# Designing a minibinder for an inhibitor I9 domain-containing protein

The target is an inhibitor I9 domain-containing protein from Conidiobolus coronatus.

Target sequence: MESHGLYIITLKEKKDIQLLEDIKSKVLDSVKNLGGNIVENDHNITAAEAEINNVLFVNLPHDDYDKLLDNPHVETVAPLVVV

Starting binder: SSEVLIENLLEVVRHRLRRKGASEEEIEKFVDIVKEFAEELQEVEDDEEKQEEIFEKYLERLKKKYGKNFKKVRKLFFIVYVAFRLAQ

Predicted starting complex, target first:
């Protein structure tokens, strides 16, 4: 297993919610193409998640995480935990 | 590794506040509170109910400290909480 980490991705802000959801989908495709996956919350913290709708939490290979910046919808990518 | 998580979260908070034009003094004031929050969460790792109690405690503390300006930091506070919960 390649070294993976937990990353926070900030998307460029959009007022249109449908556009934001379309952008999330495209960014998630980029995450999957790099060998990562979305980290989904399975607990009851949805009120806080609703407040941060332009942020994604993902697992990504350590060597490739900065390639997400090639996606024009991504504003920042920052590591949280690297394994 | 949990010290690494906390330090990385603090850097995310600093970076986002700088991008919004906050002064270094304003940034470190908020970061100090977020660090205390994250450290308390770490001490009750895997106890969801206690983590929610700590979240509510710090939510109220931040509301009192910032007053009408709380909305400027609310999103960042929620990001920290969600990130910590997901990294468990």
């Amino acid at each position: 297993m390649e070294s993976h980490g937990l990353y926070i991705i900030t998307l460029k802000e959009k007022k249109d919610i449908q556009l934001l959801e379309d952008i999330k989908s495209k960014v998630l495709d980029s995450v999957k193409n790099l060998g990562g996956n979305i980290v989904e919350n399975d607990h009851n913290i949805t009120a806080a998640e609703a407040e941060i709708n332009n942020v994604l939490f993902v697992n990504l290979p350590h060597d490739d995480y900065d390639k997400l910046l090639d996606n024009p919808h991504v504003e920042t990518v920052a590591p949280l935990v690297v394994v | 590794s949990s010290e690494v998580l906390i330090e990385n979260l603090l850097e995310v908070v600093r970076h986002r506040l700088r991008r919004k034009g906050a002064s270094e003094e304003e940034i470190e004031k908020f970061v100090d509170i977020v660090k205390e929050f994250a450290e308390e969460l770490q001490e009750v790792e895997d106890d969801e109910e206690k983590q929610e109690e700590i979240f509510e405690k710090y939510l109220e503390r931040l509301k009192k400290k910032y007053g009408k300006n709380f909305k400027k930091v609310r999103k960042l506070f929620f990001i920290v909480y969600v990130a910590f919960r997901l990294a468990q």

All structures and binding outcomes here are computed predictions, not measurements.

## Glutamate 48 to aspartate, tyrosine 81 to arginine

With glutamate 48 to aspartate and tyrosine 81 to arginine, the binder is predicted to bind about as tightly as the parent, the best design so far. In helix 3, Glu48 only grazes the target's His43 and Asn44, while in helix 4, Tyr81 rests against its Ile45. Neither replacement keeps a lasting contact, suggesting that these interactions matter little. The parent stays.

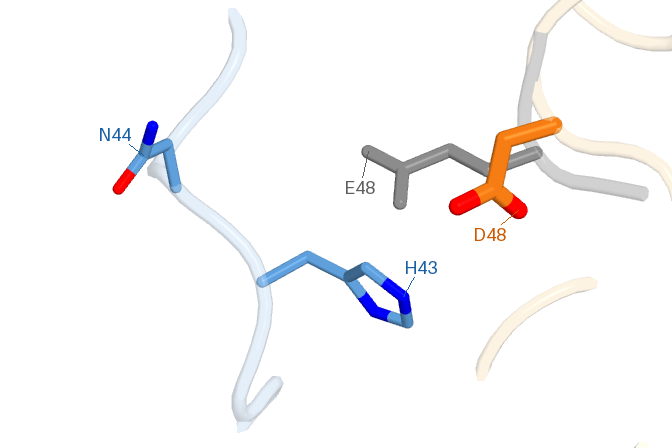
Binder glutamate 48 to aspartate near target His43 and Asn44, with the old side chain gray, the new one orange and target residues blue. Dashes in these pictures mark polar contacts in a single prediction; the text goes by what most predictions agree on, which may be fewer bonds.

## Valine 4 to isoleucine, isoleucine 79 to tyrosine

Under valine 4 to isoleucine and isoleucine 79 to tyrosine, the predicted interface becomes far weaker, and the mutant is dropped. Val4, in the binder's opening loop, only brushes target Leu80, whereas Ile79 in helix 4 nestles against target Ile52 and Val55. Tyrosine may be too bulky for that greasy patch, but the mutant has no reliable pose to inspect.

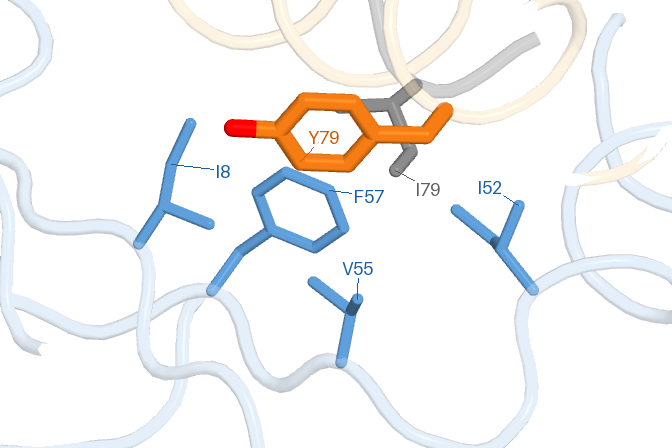
Binder isoleucine 79 to tyrosine, with target Ile8, Ile52, Val55 and Phe57.

## Lysine 75 to arginine

For lysine 75 to arginine, the binding prediction is essentially unchanged. Both side chains reach from helix 4 to form a salt bridge with target Glu13 and lean on Ile52. Arginine trades a hydrogen bond to target Asn54 for one to the Glu51 backbone, apparently an even exchange. Lysine stays.

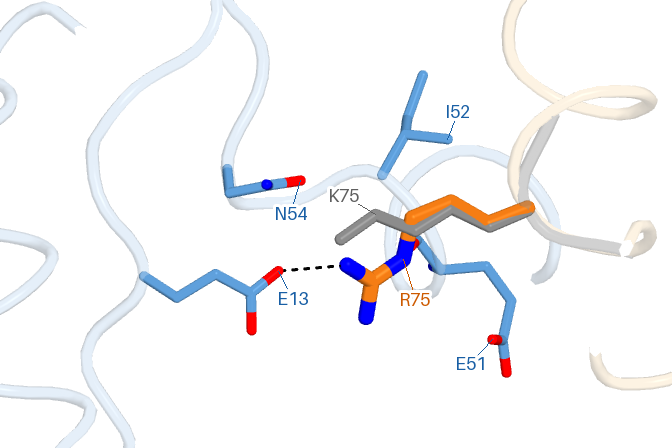
Binder lysine 75 to arginine, with target Glu13, Glu51, Ile52 and Asn54.

## Asparagine 8 to tryptophan, leucine 86 to phenylalanine

Once asparagine 8 to tryptophan and leucine 86 to phenylalanine are made, the binder is expected to grip far more loosely. In helix 1, Asn8 lies against target Pro79 and hydrogen-bonds to the Leu80 backbone. In helix 4, Leu86 meets target Val39, Asn41 and Phe57. Either larger side chain could crowd its site, though no trustworthy pose emerges. Both are discarded.

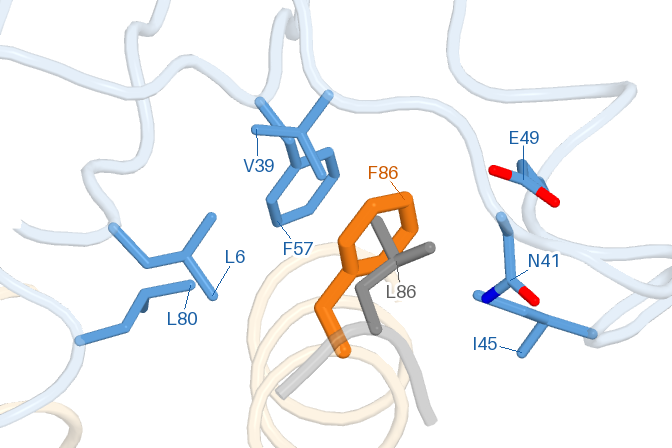
Binder leucine 86 to phenylalanine, with target residues including Val39, Asn41 and Phe57.

## Valine 12 to glycine, lysine 75 to glutamate

With valine 12 to glycine and lysine 75 to glutamate, the modelled binder holds the target less tightly, so the parent stands. Glycine gives up Val12's contact with target Ile8 and may destabilize helix 1. Glutamate forfeits the salt bridge to target Glu13 and only skims Ile52, Asn54 and Val55. The binder's Leu5 also slips off target Leu80 and Val81. Either mutation could be responsible.

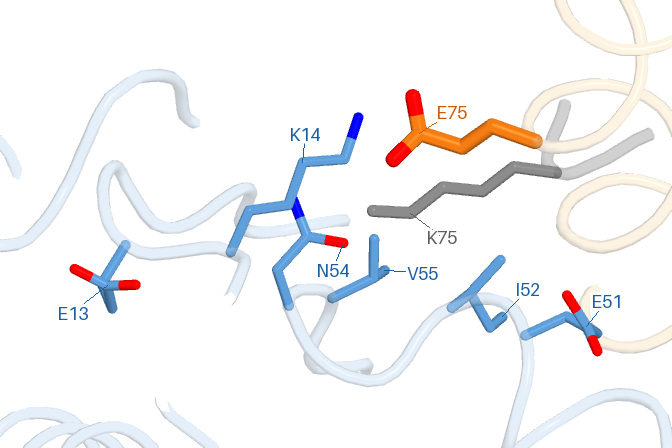
Binder lysine 75 to glutamate, with target residues including Glu13, Ile52 and Asn54.

## Phenylalanine 78 to tyrosine

Under phenylalanine 78 to tyrosine, the computed interface is neither stronger nor weaker. Both rings sit in helix 4 against Ala48 and Glu51 of a target helix. The added hydroxyl finds no hydrogen-bond partner on the target, and the mutation is not kept.

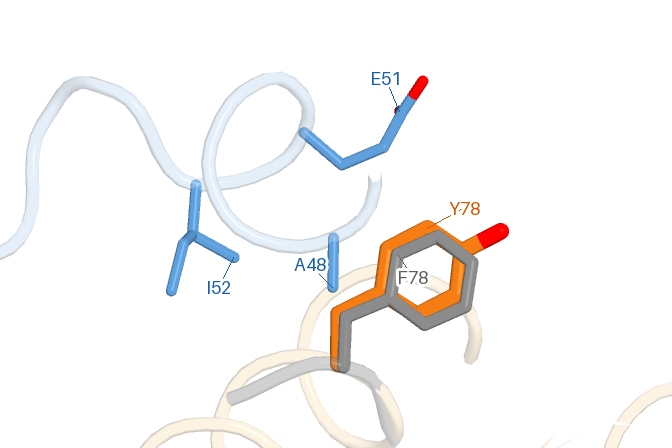
Binder phenylalanine 78 to tyrosine, with target Ala48, Glu51 and Ile52.

## Lysine 20 to arginine, lysine 75 to glutamate

For lysine 20 to arginine with lysine 75 to glutamate, predicted binding improves, making this the new parent. Lys20 in helix 1 has no lasting target contact, but arginine forms a salt bridge with target Glu13. The binder's new Glu75 sits near that same negative charge, yet stays against Ile52 and hydrogen-bonds to the backbone of target Asn53 and Asn54.

Arg20 may make the glutamate tolerable by taking over the salt bridge, though neither mutation is tested alone. The earlier glutamate mutant may also have suffered from its glycine.

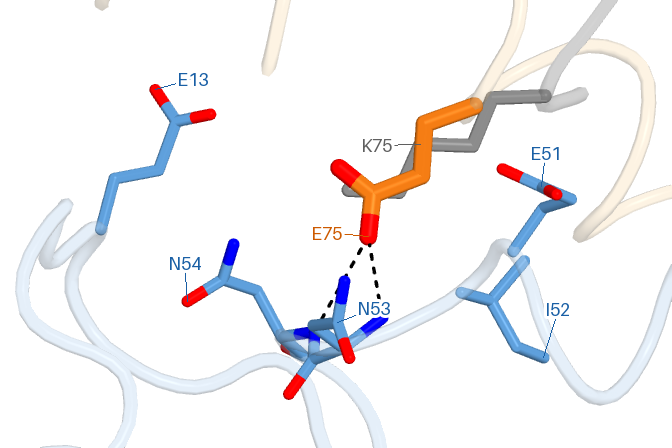
Binder lysine 75 to glutamate, with target Glu13, Glu51, Ile52, Asn53 and Asn54.

## Arginine 20 to asparagine, isoleucine 79 to leucine

Once arginine 20 to asparagine and isoleucine 79 to leucine are made, the predicted grip is about the same. Asparagine loses the bridge to target Glu13, while leucine adds target Ile8 and Phe57 to the existing Ile52 and Val55 contacts. A loss and a gain may cancel, or both may be minor. Neither is carried forward.

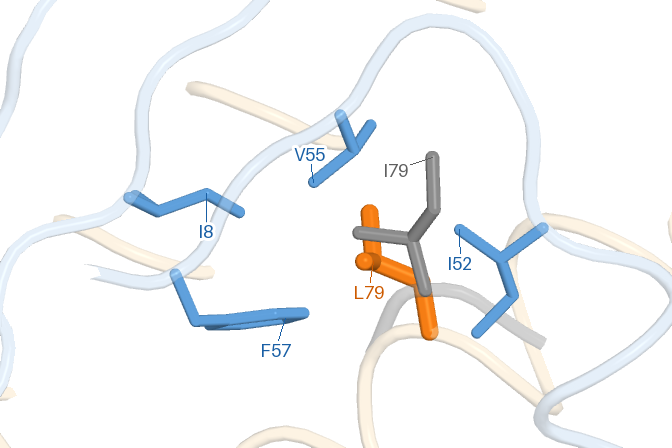
Binder isoleucine 79 to leucine, with target Ile8, Ile52, Val55 and Phe57.

## Leucine 5 to isoleucine, phenylalanine 78 to methionine

With leucine 5 to isoleucine and phenylalanine 78 to methionine, the binder is predicted to bind more tightly. In the opening loop, Leu5 touches only target Leu80, but Ile5 lies along the target's tail from Pro79 to Val82. Backbone hydrogen bonds now join binder Ile5 to target Leu80 and binder Glu3 to target Val82.

Flexible Met78 keeps the contacts with target Ala48 and Glu51 and also reaches Ile52. Either snugger fit could explain the gain, and both mutations join the parent.

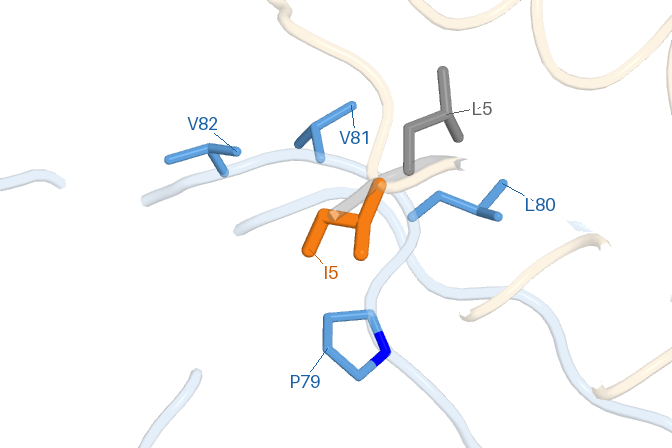
Binder leucine 5 to isoleucine, with target Pro79, Leu80, Val81 and Val82.

## Asparagine 8 to phenylalanine, arginine 16 to phenylalanine

Under asparagine 8 to phenylalanine and arginine 16 to phenylalanine, the modelled interface becomes far weaker, with no dependable pose. In the parent, Asn8 touches target Ala78 and hydrogen-bonds to the Pro79 backbone. Arg16, also in helix 1, bonds to the backbone of target Leu11 and Asn54 and forms a salt bridge with target Glu75. Phenylalanine can make none of these polar bonds and may fit poorly. The mutant is set aside.

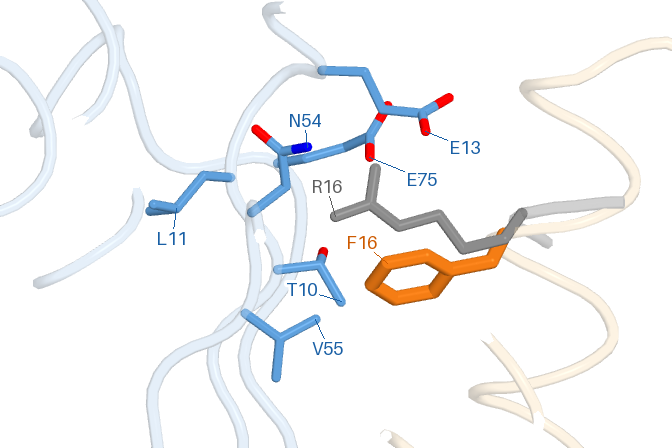
Binder arginine 16 to phenylalanine, overlaid on the parent's pose, with target residues including Leu11, Asn54 and Glu75.

## Valine 12 to threonine

For valine 12 to threonine, computed binding is about level with the parent, which stays. Valine sits against Ile8 and Thr10 on a target strand, while the similarly shaped but more polar threonine touches them only lightly. Binder His15 and Arg20 gain contacts with target Thr76 and Glu13, respectively, perhaps compensating.

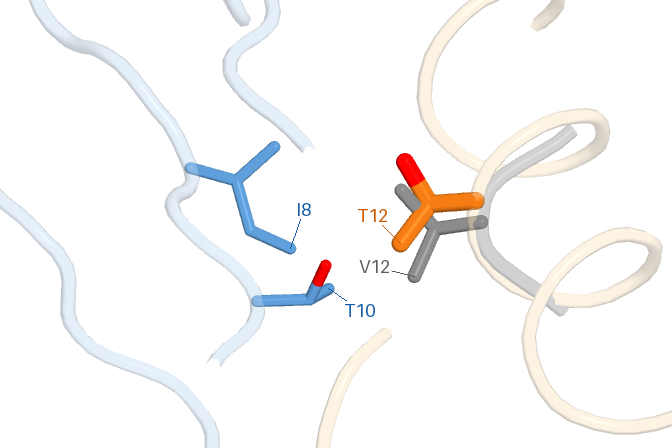
Binder valine 12 to threonine, with target Ile8 and Thr10.

## Leucine 86 to histidine

Once leucine 86 to histidine is made, the binder is expected to grip about as tightly as before. Histidine keeps leucine's contacts with target Val39 and Phe57, loses Ile45 and adds a hydrogen bond to Glu49. The site seems to accept a small polar ring, but leucine is retained.

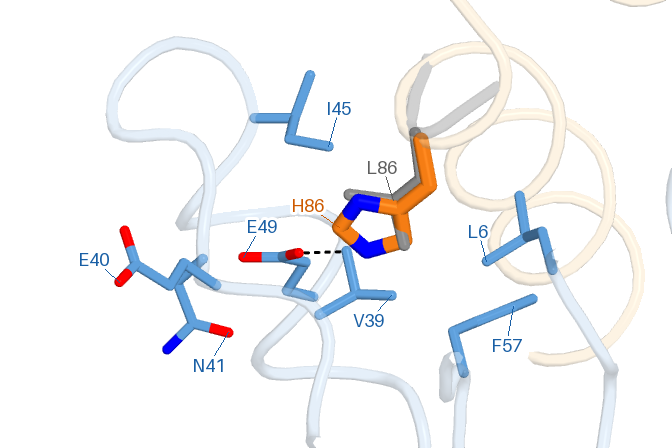
Binder leucine 86 to histidine, with target residues including Val39, Ile45, Glu49 and Phe57.

## Glutamate 52 to arginine, arginine 85 to isoleucine

With glutamate 52 to arginine and arginine 85 to isoleucine, the binder is predicted to bind about as tightly, and neither is kept. Position 52 in helix 3 makes no lasting target contact with either charge. In helix 4, Ile85 gives up a salt bridge to target Asp42 but keeps Ile45 and adds His43, so that bridge looks dispensable.

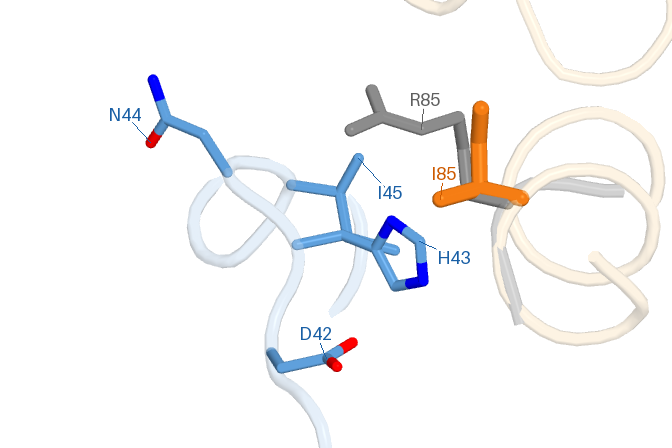
Binder arginine 85 to isoleucine, with target Asp42, His43, Asn44 and Ile45.

## Asparagine 8 to leucine, arginine 16 to tyrosine

Under asparagine 8 to leucine and arginine 16 to tyrosine, the predicted interface becomes far weaker, and the parent remains. Leucine cannot offer asparagine's side-chain hydrogen bond, and tyrosine puts a rigid ring where arginine reaches toward target Leu11, Asn54 and Glu75. Without a credible pose, their effects cannot be separated, although every mutant lacking Asn8 so far fares very poorly.

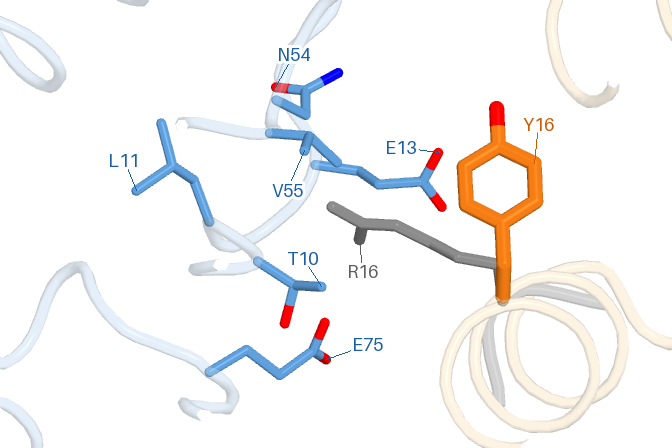
Binder arginine 16 to tyrosine, overlaid on the parent's pose, with target residues including Leu11, Asn54 and Glu75.

## Arginine 16 to methionine

For arginine 16 to methionine, the binding prediction improves, and the mutant becomes the parent. Methionine abandons arginine's polar bonds and settles against target Val55. The binder's Arg19 takes over the hydrogen bond to the target's Leu11 backbone and gains a salt bridge with Glu13.

A flexible hydrophobic chain apparently suits this spot while a neighbor does the polar work. The aromatic mutants therefore probably suffer from ring shape or from losing Asn8, rather than from losing arginine.

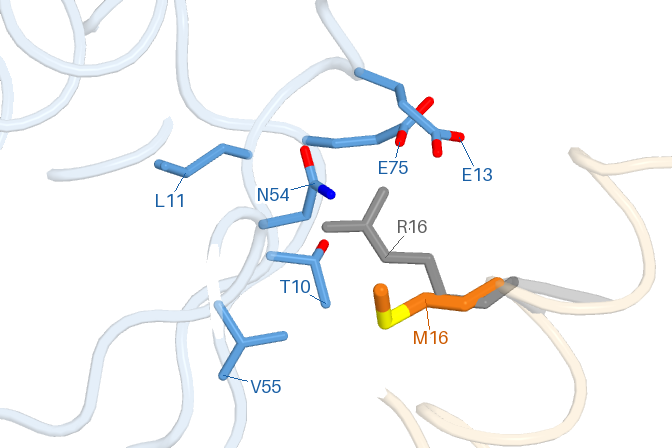
Binder arginine 16 to methionine, with target residues including Leu11, Glu13 and Val55.

## Isoleucine 5 to glutamate, glutamate 75 to proline

Once isoleucine 5 to glutamate and glutamate 75 to proline are made, the computed grip loosens, so both are dropped. Charged Glu5 holds on to target Leu80 but loses the rest of the hydrophobic tail, and binder Glu3 lets go of target Val82. Pro75 touches target Glu51 but gives up Ile52 and the hydrogen bonds to Asn53 and Asn54. It may also distort helix 4.

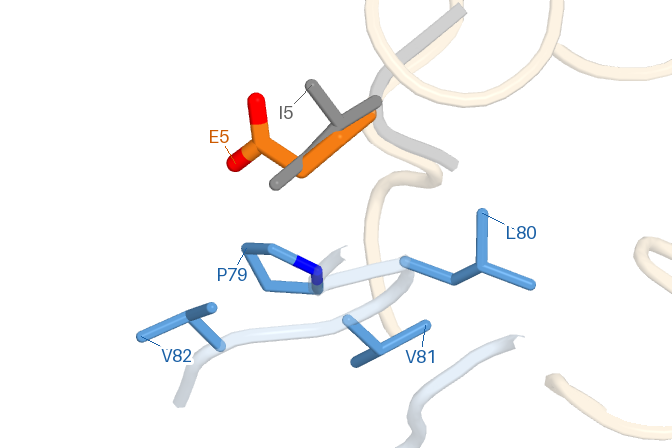
Binder isoleucine 5 to glutamate, with target Pro79, Leu80, Val81 and Val82.

## Serine 2 to methionine, alanine 87 to phenylalanine

With serine 2 to methionine and alanine 87 to phenylalanine, the binder is predicted to bind far less tightly and is not kept. In the opening loop, Met2 loses serine's contact with target Val81. In helix 4, Phe87 presses against target Leu6, Val39 and Phe57, where alanine only grazes Leu6 and Val81. The pose shifts and binder Glu3 loses its backbone bond to target Val82. The ring may pry the binder out of place, though Met2 could contribute.

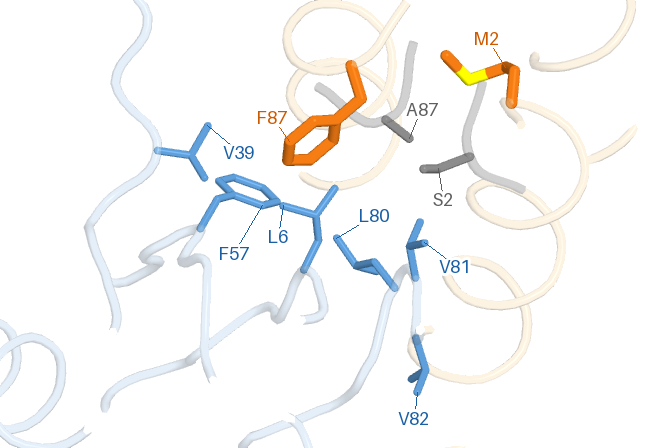
Binder alanine 87 to phenylalanine and serine 2 to methionine, with target residues including Leu6, Val39, Phe57 and Val81.

## What the predictions favor for this target

The best design carries leucine 5 to isoleucine, arginine 16 to methionine, lysine 20 to arginine, lysine 75 to glutamate and phenylalanine 78 to methionine. It is predicted to bind far better than the starting binder, with a confidently modelled interface.

Final binder: SSEVIIENLLEVVRHMLRRRGASEEEIEKFVDIVKEFAEELQEVEDDEEKQEEIFEKYLERLKKKYGKNFKKVRELFMIVYVAFRLAQ

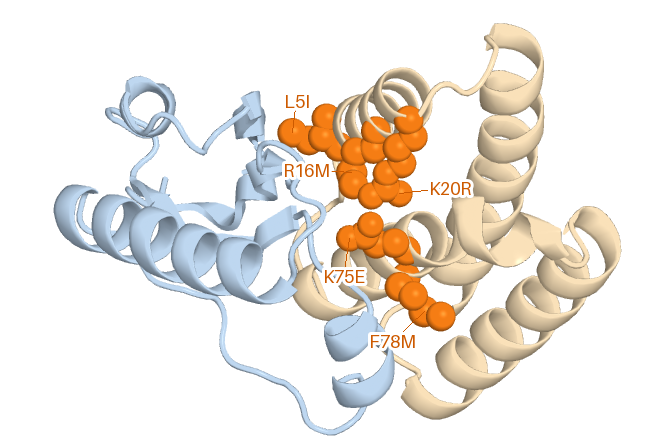
The final complex, with the target pale blue, the binder pale orange and side chains that differ from the start as orange spheres.

The predictions favor an opening loop that pairs its backbone with the target's tail, with hydrophobic Ile5 alongside and small, polar Asn8 bonding to target Pro79. Helix 1 does well with valine or threonine at 12 and methionine at 16, while Arg19 and Arg20 meet the target's acidic Glu13 and Arg19 also reaches its Glu75.

On helix 4, modest hydrophobic side chains at 78, 79, 82, 83 and 86 cover the target's Ala48, Ile52, Val55, Phe57 and Val39. Binder position 75 suits a side chain that can hydrogen-bond around target Asn54, with glutamate faring well when introduced alongside Arg20. Binder positions 48, 52, 81 and 85 seem forgiving.

The changes to avoid, all seen only in paired mutations, are replacing Asn8 with a hydrophobic residue, placing bulky aromatics at 16, 79, 86 or 87, and introducing glutamate at 5, glycine at 12 or proline at 75.